Engineer: The target is arsenate reductase from Pseudomonadota: MAVTIWHNAACSNSRGALKLIRDAGFDPVVIDYLDSPPDVAMLRQVLAESGLDAQALVRSKEAQFAELGLDGADENTLLAAMAAHPRLINRPVVRTPKGTRLCRPPETVLEIL

The starting minibinder is: SAMKRLRRFRKKFRKLMKAKKYEKAEIEAEKVIRFFRRALRAAKAGIIKLSKKDAKKYRKILKKLYKMADRAEELGEEQDAKQ

The predicted pose of the binder on its target:
Amino acid sequence: MAVTIWHNAACSNSRGALKLIRDAGFDPVVIDYLDSPPDVAMLRQVLAESGLDAQALVRSKEAQFAELGLDGADENTLLAAMAAHPRLINRPVVRTPKGTRLCRPPETVLEIL
Amino acid sequence: SAMKRLRRFRKKFRKLMKAKKYEKAEIEAEKVIRFFRRALRAAKAGIIKLSKKDAKKYRKILKKLYKMADRAEELGEEQDAKQ
Repeated sequence: MAVTIWHNAACSNSRGALKLIRDAGFDPVVIDYLDSPPDVAMLRQVLAESGLDAQALVRSKEAQFAELGLDGADENTLLAAMAAHPRLINRPVVRTPKGTRLCRPPETVLEIL
Repeated sequence: SAMKRLRRFRKKFRKLMKAKKYEKAEIEAEKVIRFFRRALRAAKAGIIKLSKKDAKKYRKILKKLYKMADRAEELGEEQDAKQ
């Protein structure tokens, strides 16, 4: 399995994680997840691989989080919202043969390279 | 044109930052960052023509746009932390 990053170039954590991956000698698959969003099945897989719950993966500071009334929502509701509105997905998610992490701060990526 | 888009973005970004609408400002920077990155990728793939001079200019623009997006994110996080 290759190293894969769900990347948003506007985000300093995402750029930082990508730099660390490349500095470590990897050539990652860079996914623009706002353009090519994950579906619910992929999001569930990320939760299982990372040990995160949906609340830890969702970007609750987005205005859209409050607009959709997601405060207190259950896991299935949060997953559906993130799949439908990929801006709600926190970033960067990095997947490697060693694991999956939400790399905030970027140095977290070193745990799985 | 790309420069017209950049000029329109800068005006809108200033307004949003002045109004302390940092998340909206960050989203606007993200949109224009994606535009310039797509243009560079398309030029590298031969889908569009972009001179070496213009490609270098676009990369310099992107570096400035990253700093603008980072500043909006930083200020937005500071604003959220105070609430």

Analyst: All structures and binding effects here are predicted by computation, and none is measured.

Engineer: What does the binder mutation E26D do?

Analyst: E26, on helix 2, forms a salt bridge with target R91. Computed binding goes down sharply with aspartate, and the mutant has no reliable placement on the target. The charge is unchanged, so the shorter reach may be responsible.

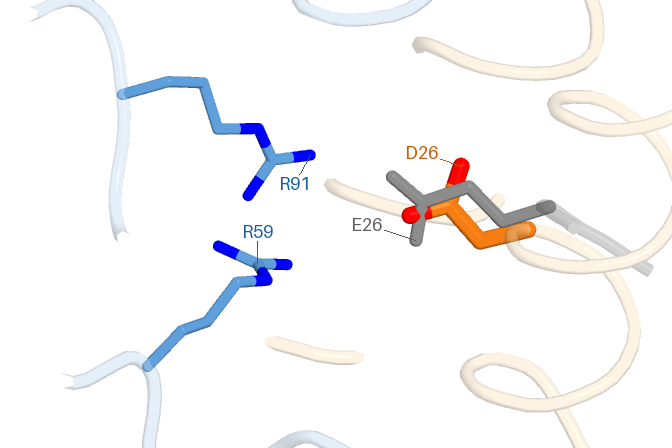
Binder mutation E26D is shown near target R59 and R91, with the old side chain gray, the new one orange and target residues blue. Here and below, any dashes link polar atoms that lie close in one sampled model; a bond that most other predictions lack is treated as absent in the text.

Engineer: How about E30W?

Analyst: E30 hydrogen-bonds to target N8, rests against A10 and pairs with R87. The calculation strongly disfavors tryptophan and leaves the binding arrangement uncertain. A bulky, neutral ring probably cannot replace those polar interactions.

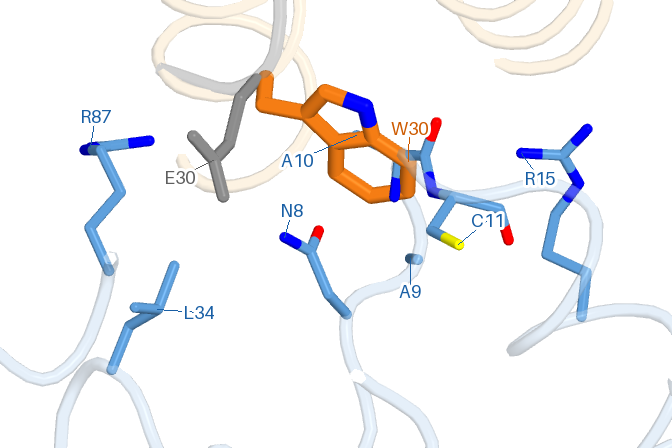
E30W is overlaid on the parent's pose near target N8, A10 and R87.

Engineer: What happens with I33L?

Analyst: I33 lies against target A9 and A10. Computed binding drops steeply, and no convincing complex emerges. Both side chains are hydrophobic and equal in size, which suggests that branching matters beside this loop.

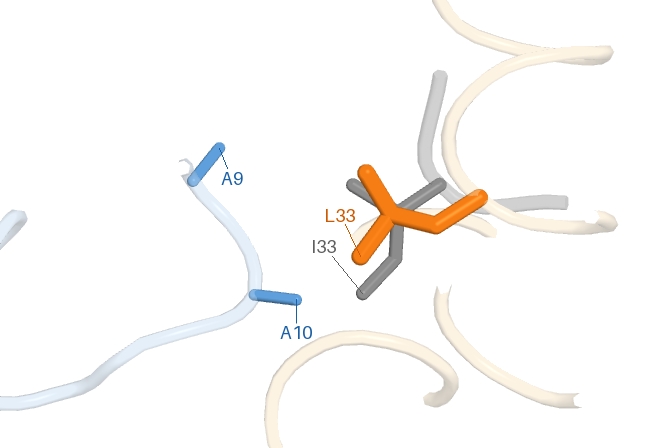
I33L is shown beside target A9 and A10.

Engineer: And I27H?

Analyst: I27 touches target R87. With histidine, computed binding goes up, and this mutant becomes the parent sequence. H27 still touches R87, while binder E23 loses its hydrogen bond to the backbone of target A63. A polar ring may suit these charged surroundings better, though the contacts do not establish why.

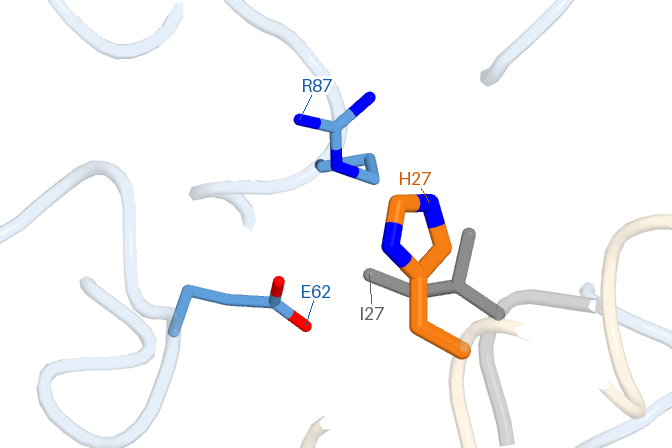
I27H appears with target E62 and R87.

Engineer: What does R34Y do to that parent sequence?

Analyst: Binder R34 makes salt bridges with target D32 and D35 and leans on target L34. Tyrosine is heavily disfavored by the calculation, with no dependable pose. Removing a positive charge from this acidic patch is the likely cost.

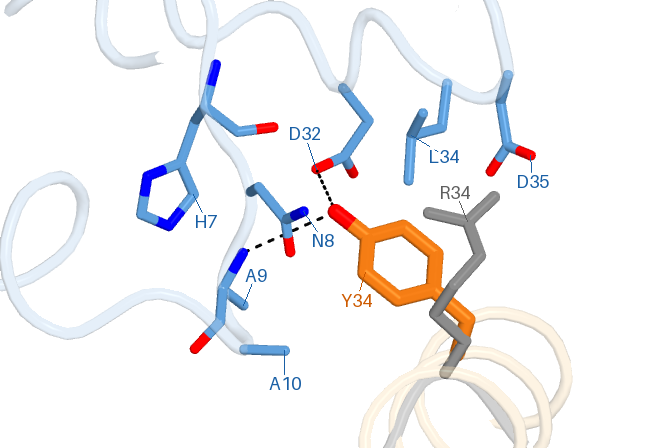
R34Y is shown with target residues including D32, L34 and D35.

Engineer: How does R37K compare?

Analyst: R37 sits against target A9. Computed binding is essentially unchanged, so the parent sequence keeps arginine. Lysine makes the same contact, presumably because either long side chain can supply it.

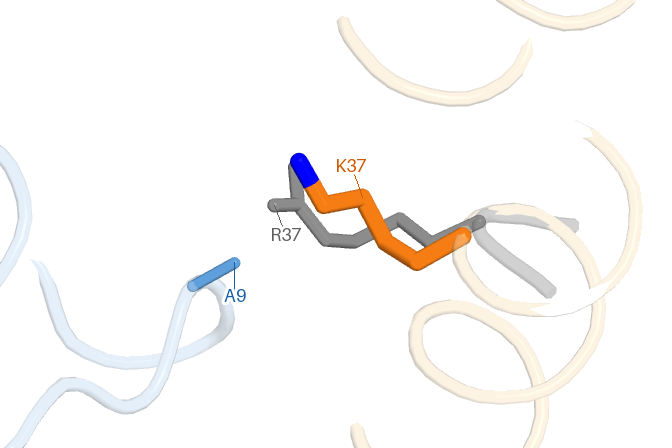
R37K is shown next to target A9.

Engineer: What about D70R, on helix 3?

Analyst: D70 forms a salt bridge with target R15. Computed binding goes far down, and the binder's position becomes uncertain. The mutation probably turns attraction into repulsion while adding bulk.

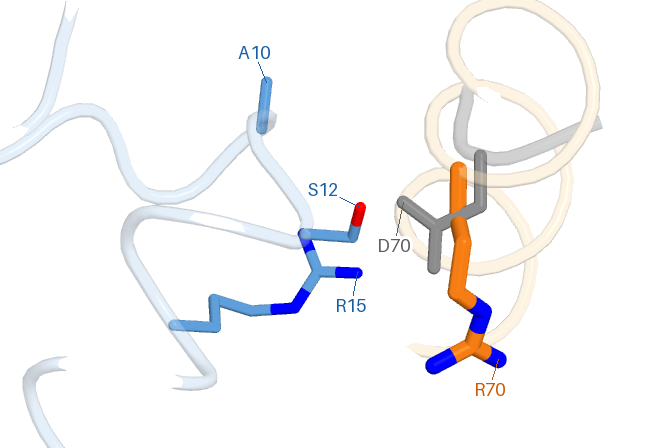
D70R appears with target A10, S12 and R15.

Engineer: What if E26Y, A29V and G76L come together?

Analyst: In the parent sequence, E26 pairs with target R59 and R91, while A29 and G76 have no lasting target contact. The calculation favors the combination, and all three mutations carry forward. Y26 lies against target A10 and hydrogen-bonds to its backbone and to R91. L76 meets target K61, and V29 makes no consistent contact. Binder E23 regains its backbone bond to target A63 and packs there, and binder E73 pairs with target R59. The added contacts may help, but this mutant cannot assign credit to any one mutation.

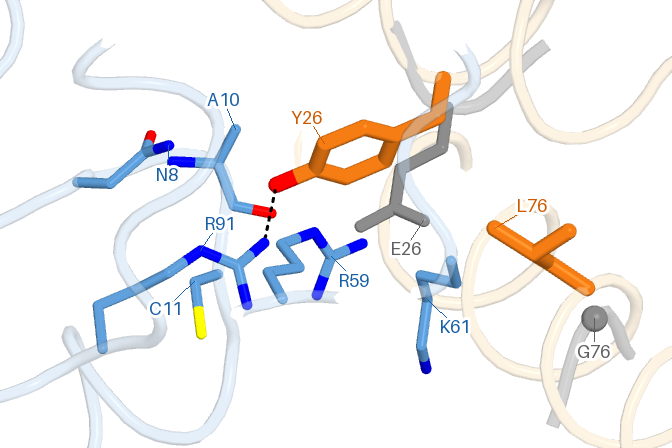
E26Y and G76L are shown with target residues including A10, R59, K61 and R91.

Engineer: And I33K, D70G and L76A together?

Analyst: I33 touches target A10, D70 pairs with target R15, and L76 contacts target K61. Computed binding falls a long way, with no trustworthy pose. Lost packing, a lost salt bridge and a helix loosened by glycine could each contribute.

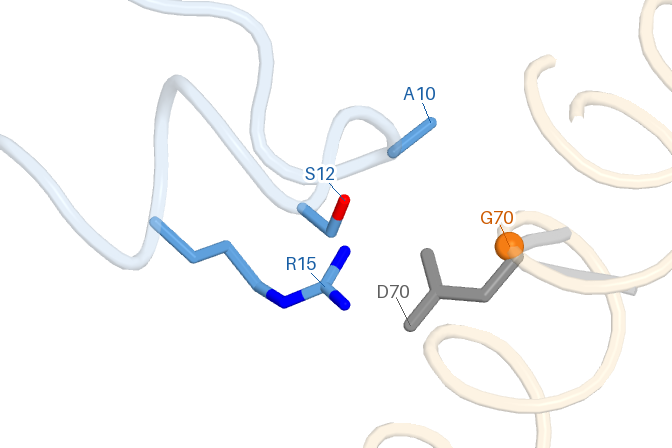
D70G is overlaid on the parent's pose near target A10, S12 and R15.

Engineer: What comes of Y66K?

Analyst: Y66, on helix 3, rests against target A9 and R15. Lysine is strongly disfavored by the calculation, which finds no clear docking arrangement. It likely lacks the broad packing surface of the ring, and its charge may repel R15.

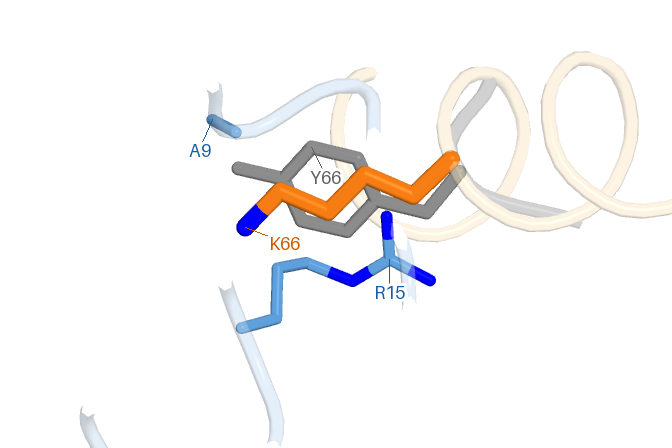
Y66K is overlaid on the parent's pose beside target A9 and R15.

Engineer: How does D70E fare?

Analyst: This lengthens the side chain that pairs with target R15. Computed binding goes down sharply, and the complex is poorly defined. Negative charge alone is apparently insufficient here.

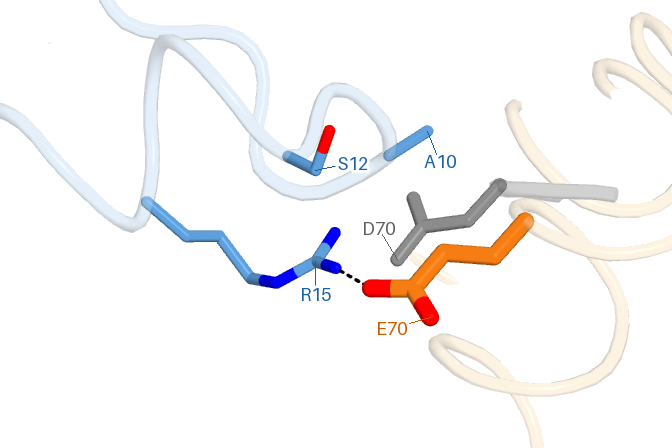
D70E is shown near target A10, S12 and R15.

Engineer: What about H27K, D70S and E77D?

Analyst: In the current parent sequence, H27 hydrogen-bonds to target E62 and touches R87. D70 pairs with target R15, and E77 with target K61 and R104. The calculation disfavors this mutant by a wide margin. K27 forms a salt bridge with E62 but rests against the similarly charged R87. S70 offers R15 only a hydrogen bond, and D77 retains K61 without R104. Any of these changes might contribute to the loss.

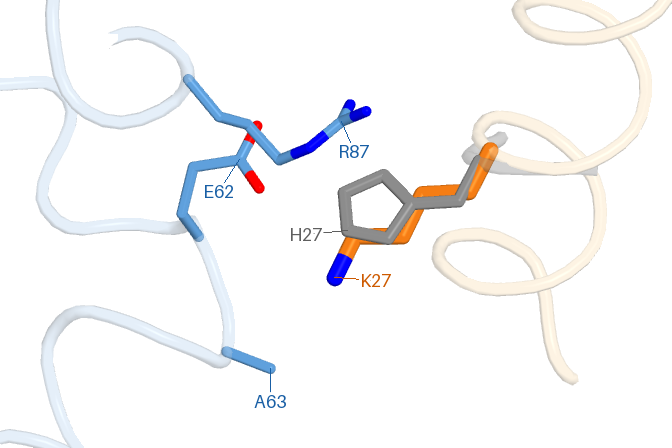
H27K appears with target E62, A63 and R87.

Engineer: What does D70R do in the current parent sequence?

Analyst: D70 still pairs with target R15, and computed binding again drops steeply. No reliable pose results, consistent with a long, positive side chain being unsuitable opposite arginine.

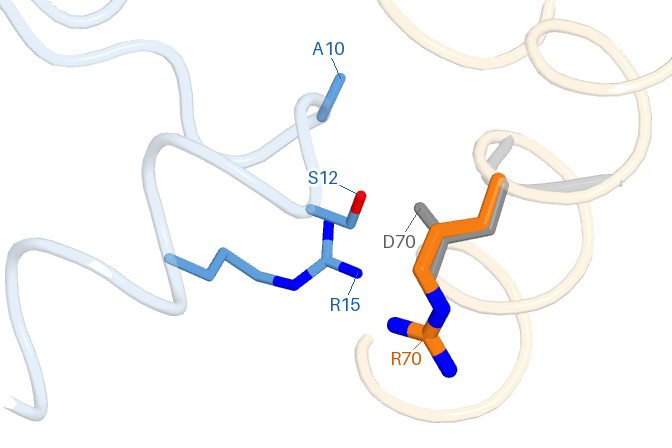
D70R is overlaid on the parent's pose near target A10, S12 and R15.

Engineer: And D70I?

Analyst: This swaps the partner of target R15 for a hydrophobic residue. It is heavily disfavored by the calculation, and its placement is unresolved. Isoleucine cannot form the salt bridge, and its branched shape may also fit poorly.

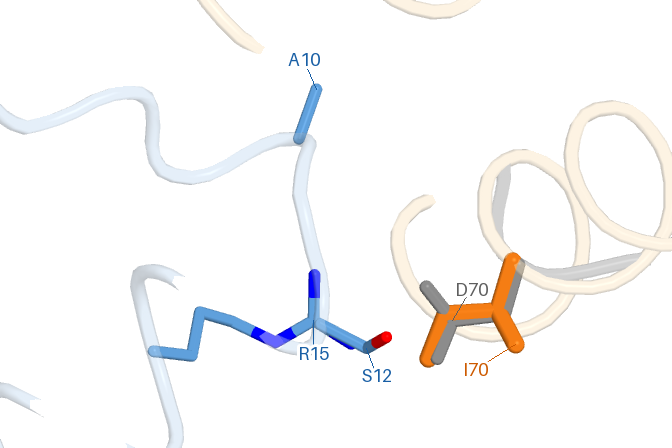
D70I is overlaid on the parent's pose beside target A10, S12 and R15.

Engineer: How does I33L behave in this background?

Analyst: Here I33 contacts target A10. Computed binding goes far down. Leucine touches both A9 and A10, but binder E77 loses its salt bridge with target K61. Different branching may shift how the binder sits, so touching more residues locally need not help.

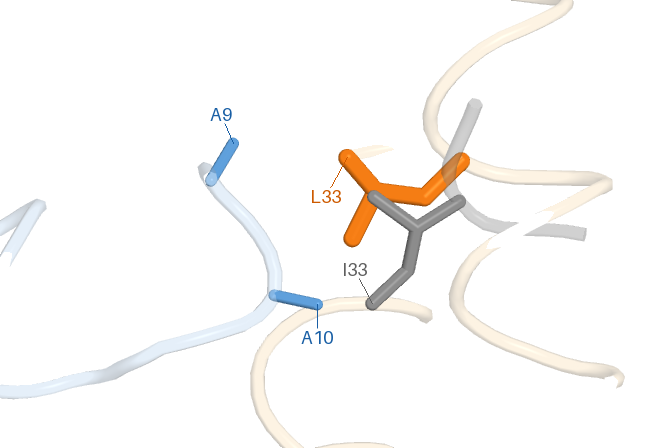
I33L appears with target A9 and A10.

Engineer: What happens with Y26E?

Analyst: Y26 packs against target A10 and hydrogen-bonds to its backbone and to R91. Restoring glutamate sends computed binding up, making this the parent sequence. E26 only grazes target R59 and R91. Binder E30 now touches target L34, and binder R34 bonds to that residue's backbone, though it loses target D32 and approaches the positive R87. Binder L76 loses contact with target K61. These mixed changes do not readily explain the gain. The comparison does suggest that the earlier benefit comes from A29V, G76L or both.

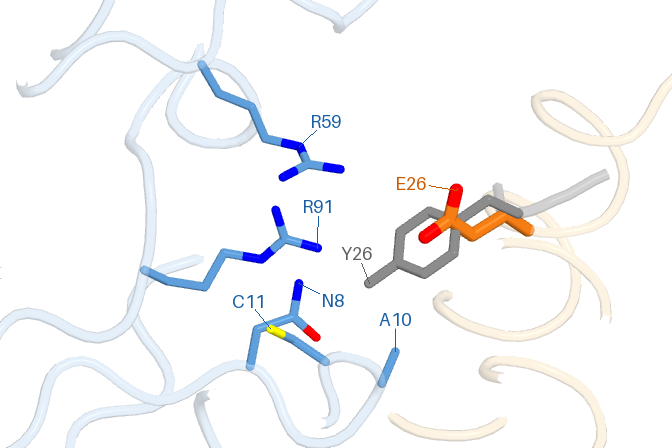
Y26E is shown with target residues including A10, R59 and R91.

Engineer: And E26D from there?

Analyst: E26 has only marginal contact with target R59 and R91. The calculation strongly disfavors aspartate, even though D26 forms a salt bridge with R59. Binder H27 switches its hydrogen bond from target E62 to R87, and binder L76 and E77 regain target K61 and R104, respectively. Meanwhile, target L34 loses its packing with binder E30 and its backbone bond to binder R34. The shorter acid may draw the binder into a less suitable position.

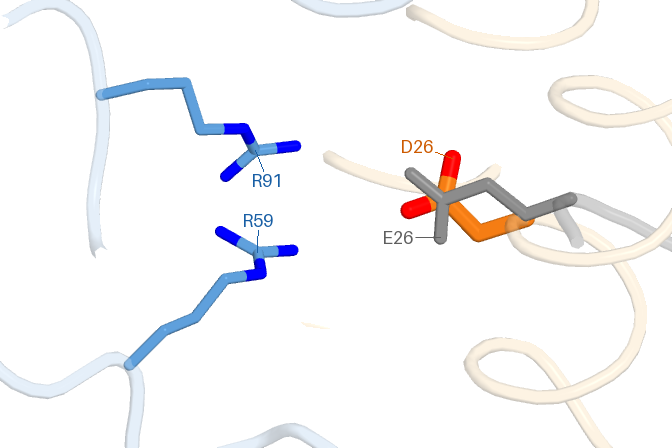
E26D appears beside target R59 and R91.

Engineer: What does D70E do in this parent sequence?

Analyst: D70 again starts out paired with target R15. Computed binding falls sharply. E70 rests against target S12 and no longer makes that salt bridge. Binder E26 pairs with target R59 and binder E73 bonds to S12, while binder H27 and R34 lose their hydrogen bonds to target E62 and L34. The extra carbon probably misplaces the acid relative to R15.

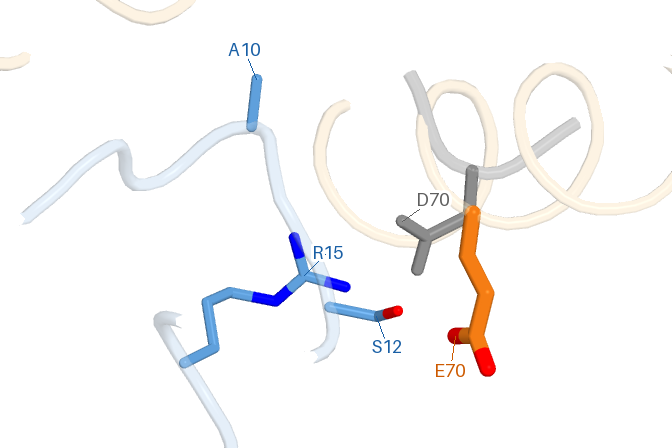
D70E appears with target A10, S12 and R15.

Engineer: How about K31D?

Analyst: K31, on helix 2, has no persistent target contact. Computed binding goes up with aspartate, and the mutation is kept. D31 forms a salt bridge with target R87, so the likely benefit is a complementary charge beside that arginine.

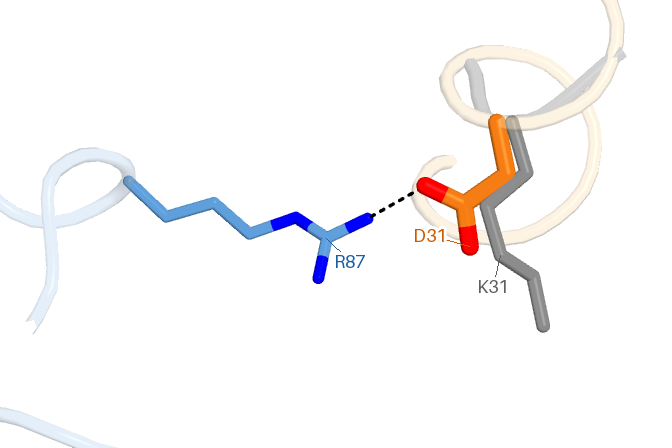
K31D is shown beside target R87.

Engineer: Which design comes out best overall?

Analyst: The one carrying I27H, A29V, K31D and G76L. Its computed binding is far above that of the start, and its interface is predicted with confidence: SAMKRLRRFRKKFRKLMKAKKYEKAEHEVEDVIRFFRRALRAAKAGIIKLSKKDAKKYRKILKKLYKMADRAEELLEEQDAKQ

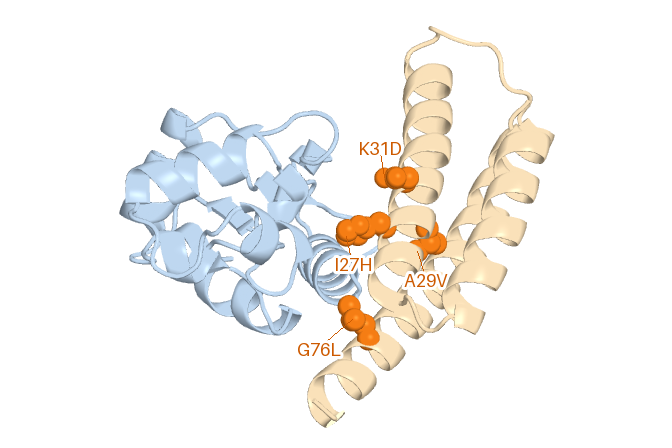
The final complex shows the target in pale blue and the binder in pale orange, with side chains that differ from the start as orange spheres.

Engineer: What does this target want from a binder?

Analyst: The predictions favor close packing around target A9 and A10, surrounded by well-placed charges. Binder I33 and Y66 supply that packing through a beta-branched side chain and an aromatic ring, joined by A69 and by position 37, where arginine and lysine fare alike.

On helix 2, they favor E30 and D31 facing target R87, with H27 touching that arginine and hydrogen-bonding to target E62. Binder R34, R38 and R41 meet the target's acidic D32 and D35 patch. On helix 3, aspartate at 70 is preferred opposite target R15 over every replacement tried, and E77 pairs with target K61. The roles of R38, R41, A69 and E77 rest on modelled contacts, without a single mutation to test them. V29 and L76 are favored as a pair, although neither holds a steady target contact in the final design.

The predictions argue against tryptophan at 30, tyrosine at 34 and lysine at 66. They also penalize the seemingly conservative E26D, I33L and D70E, so side-chain length and branching appear to need matching as carefully as charge.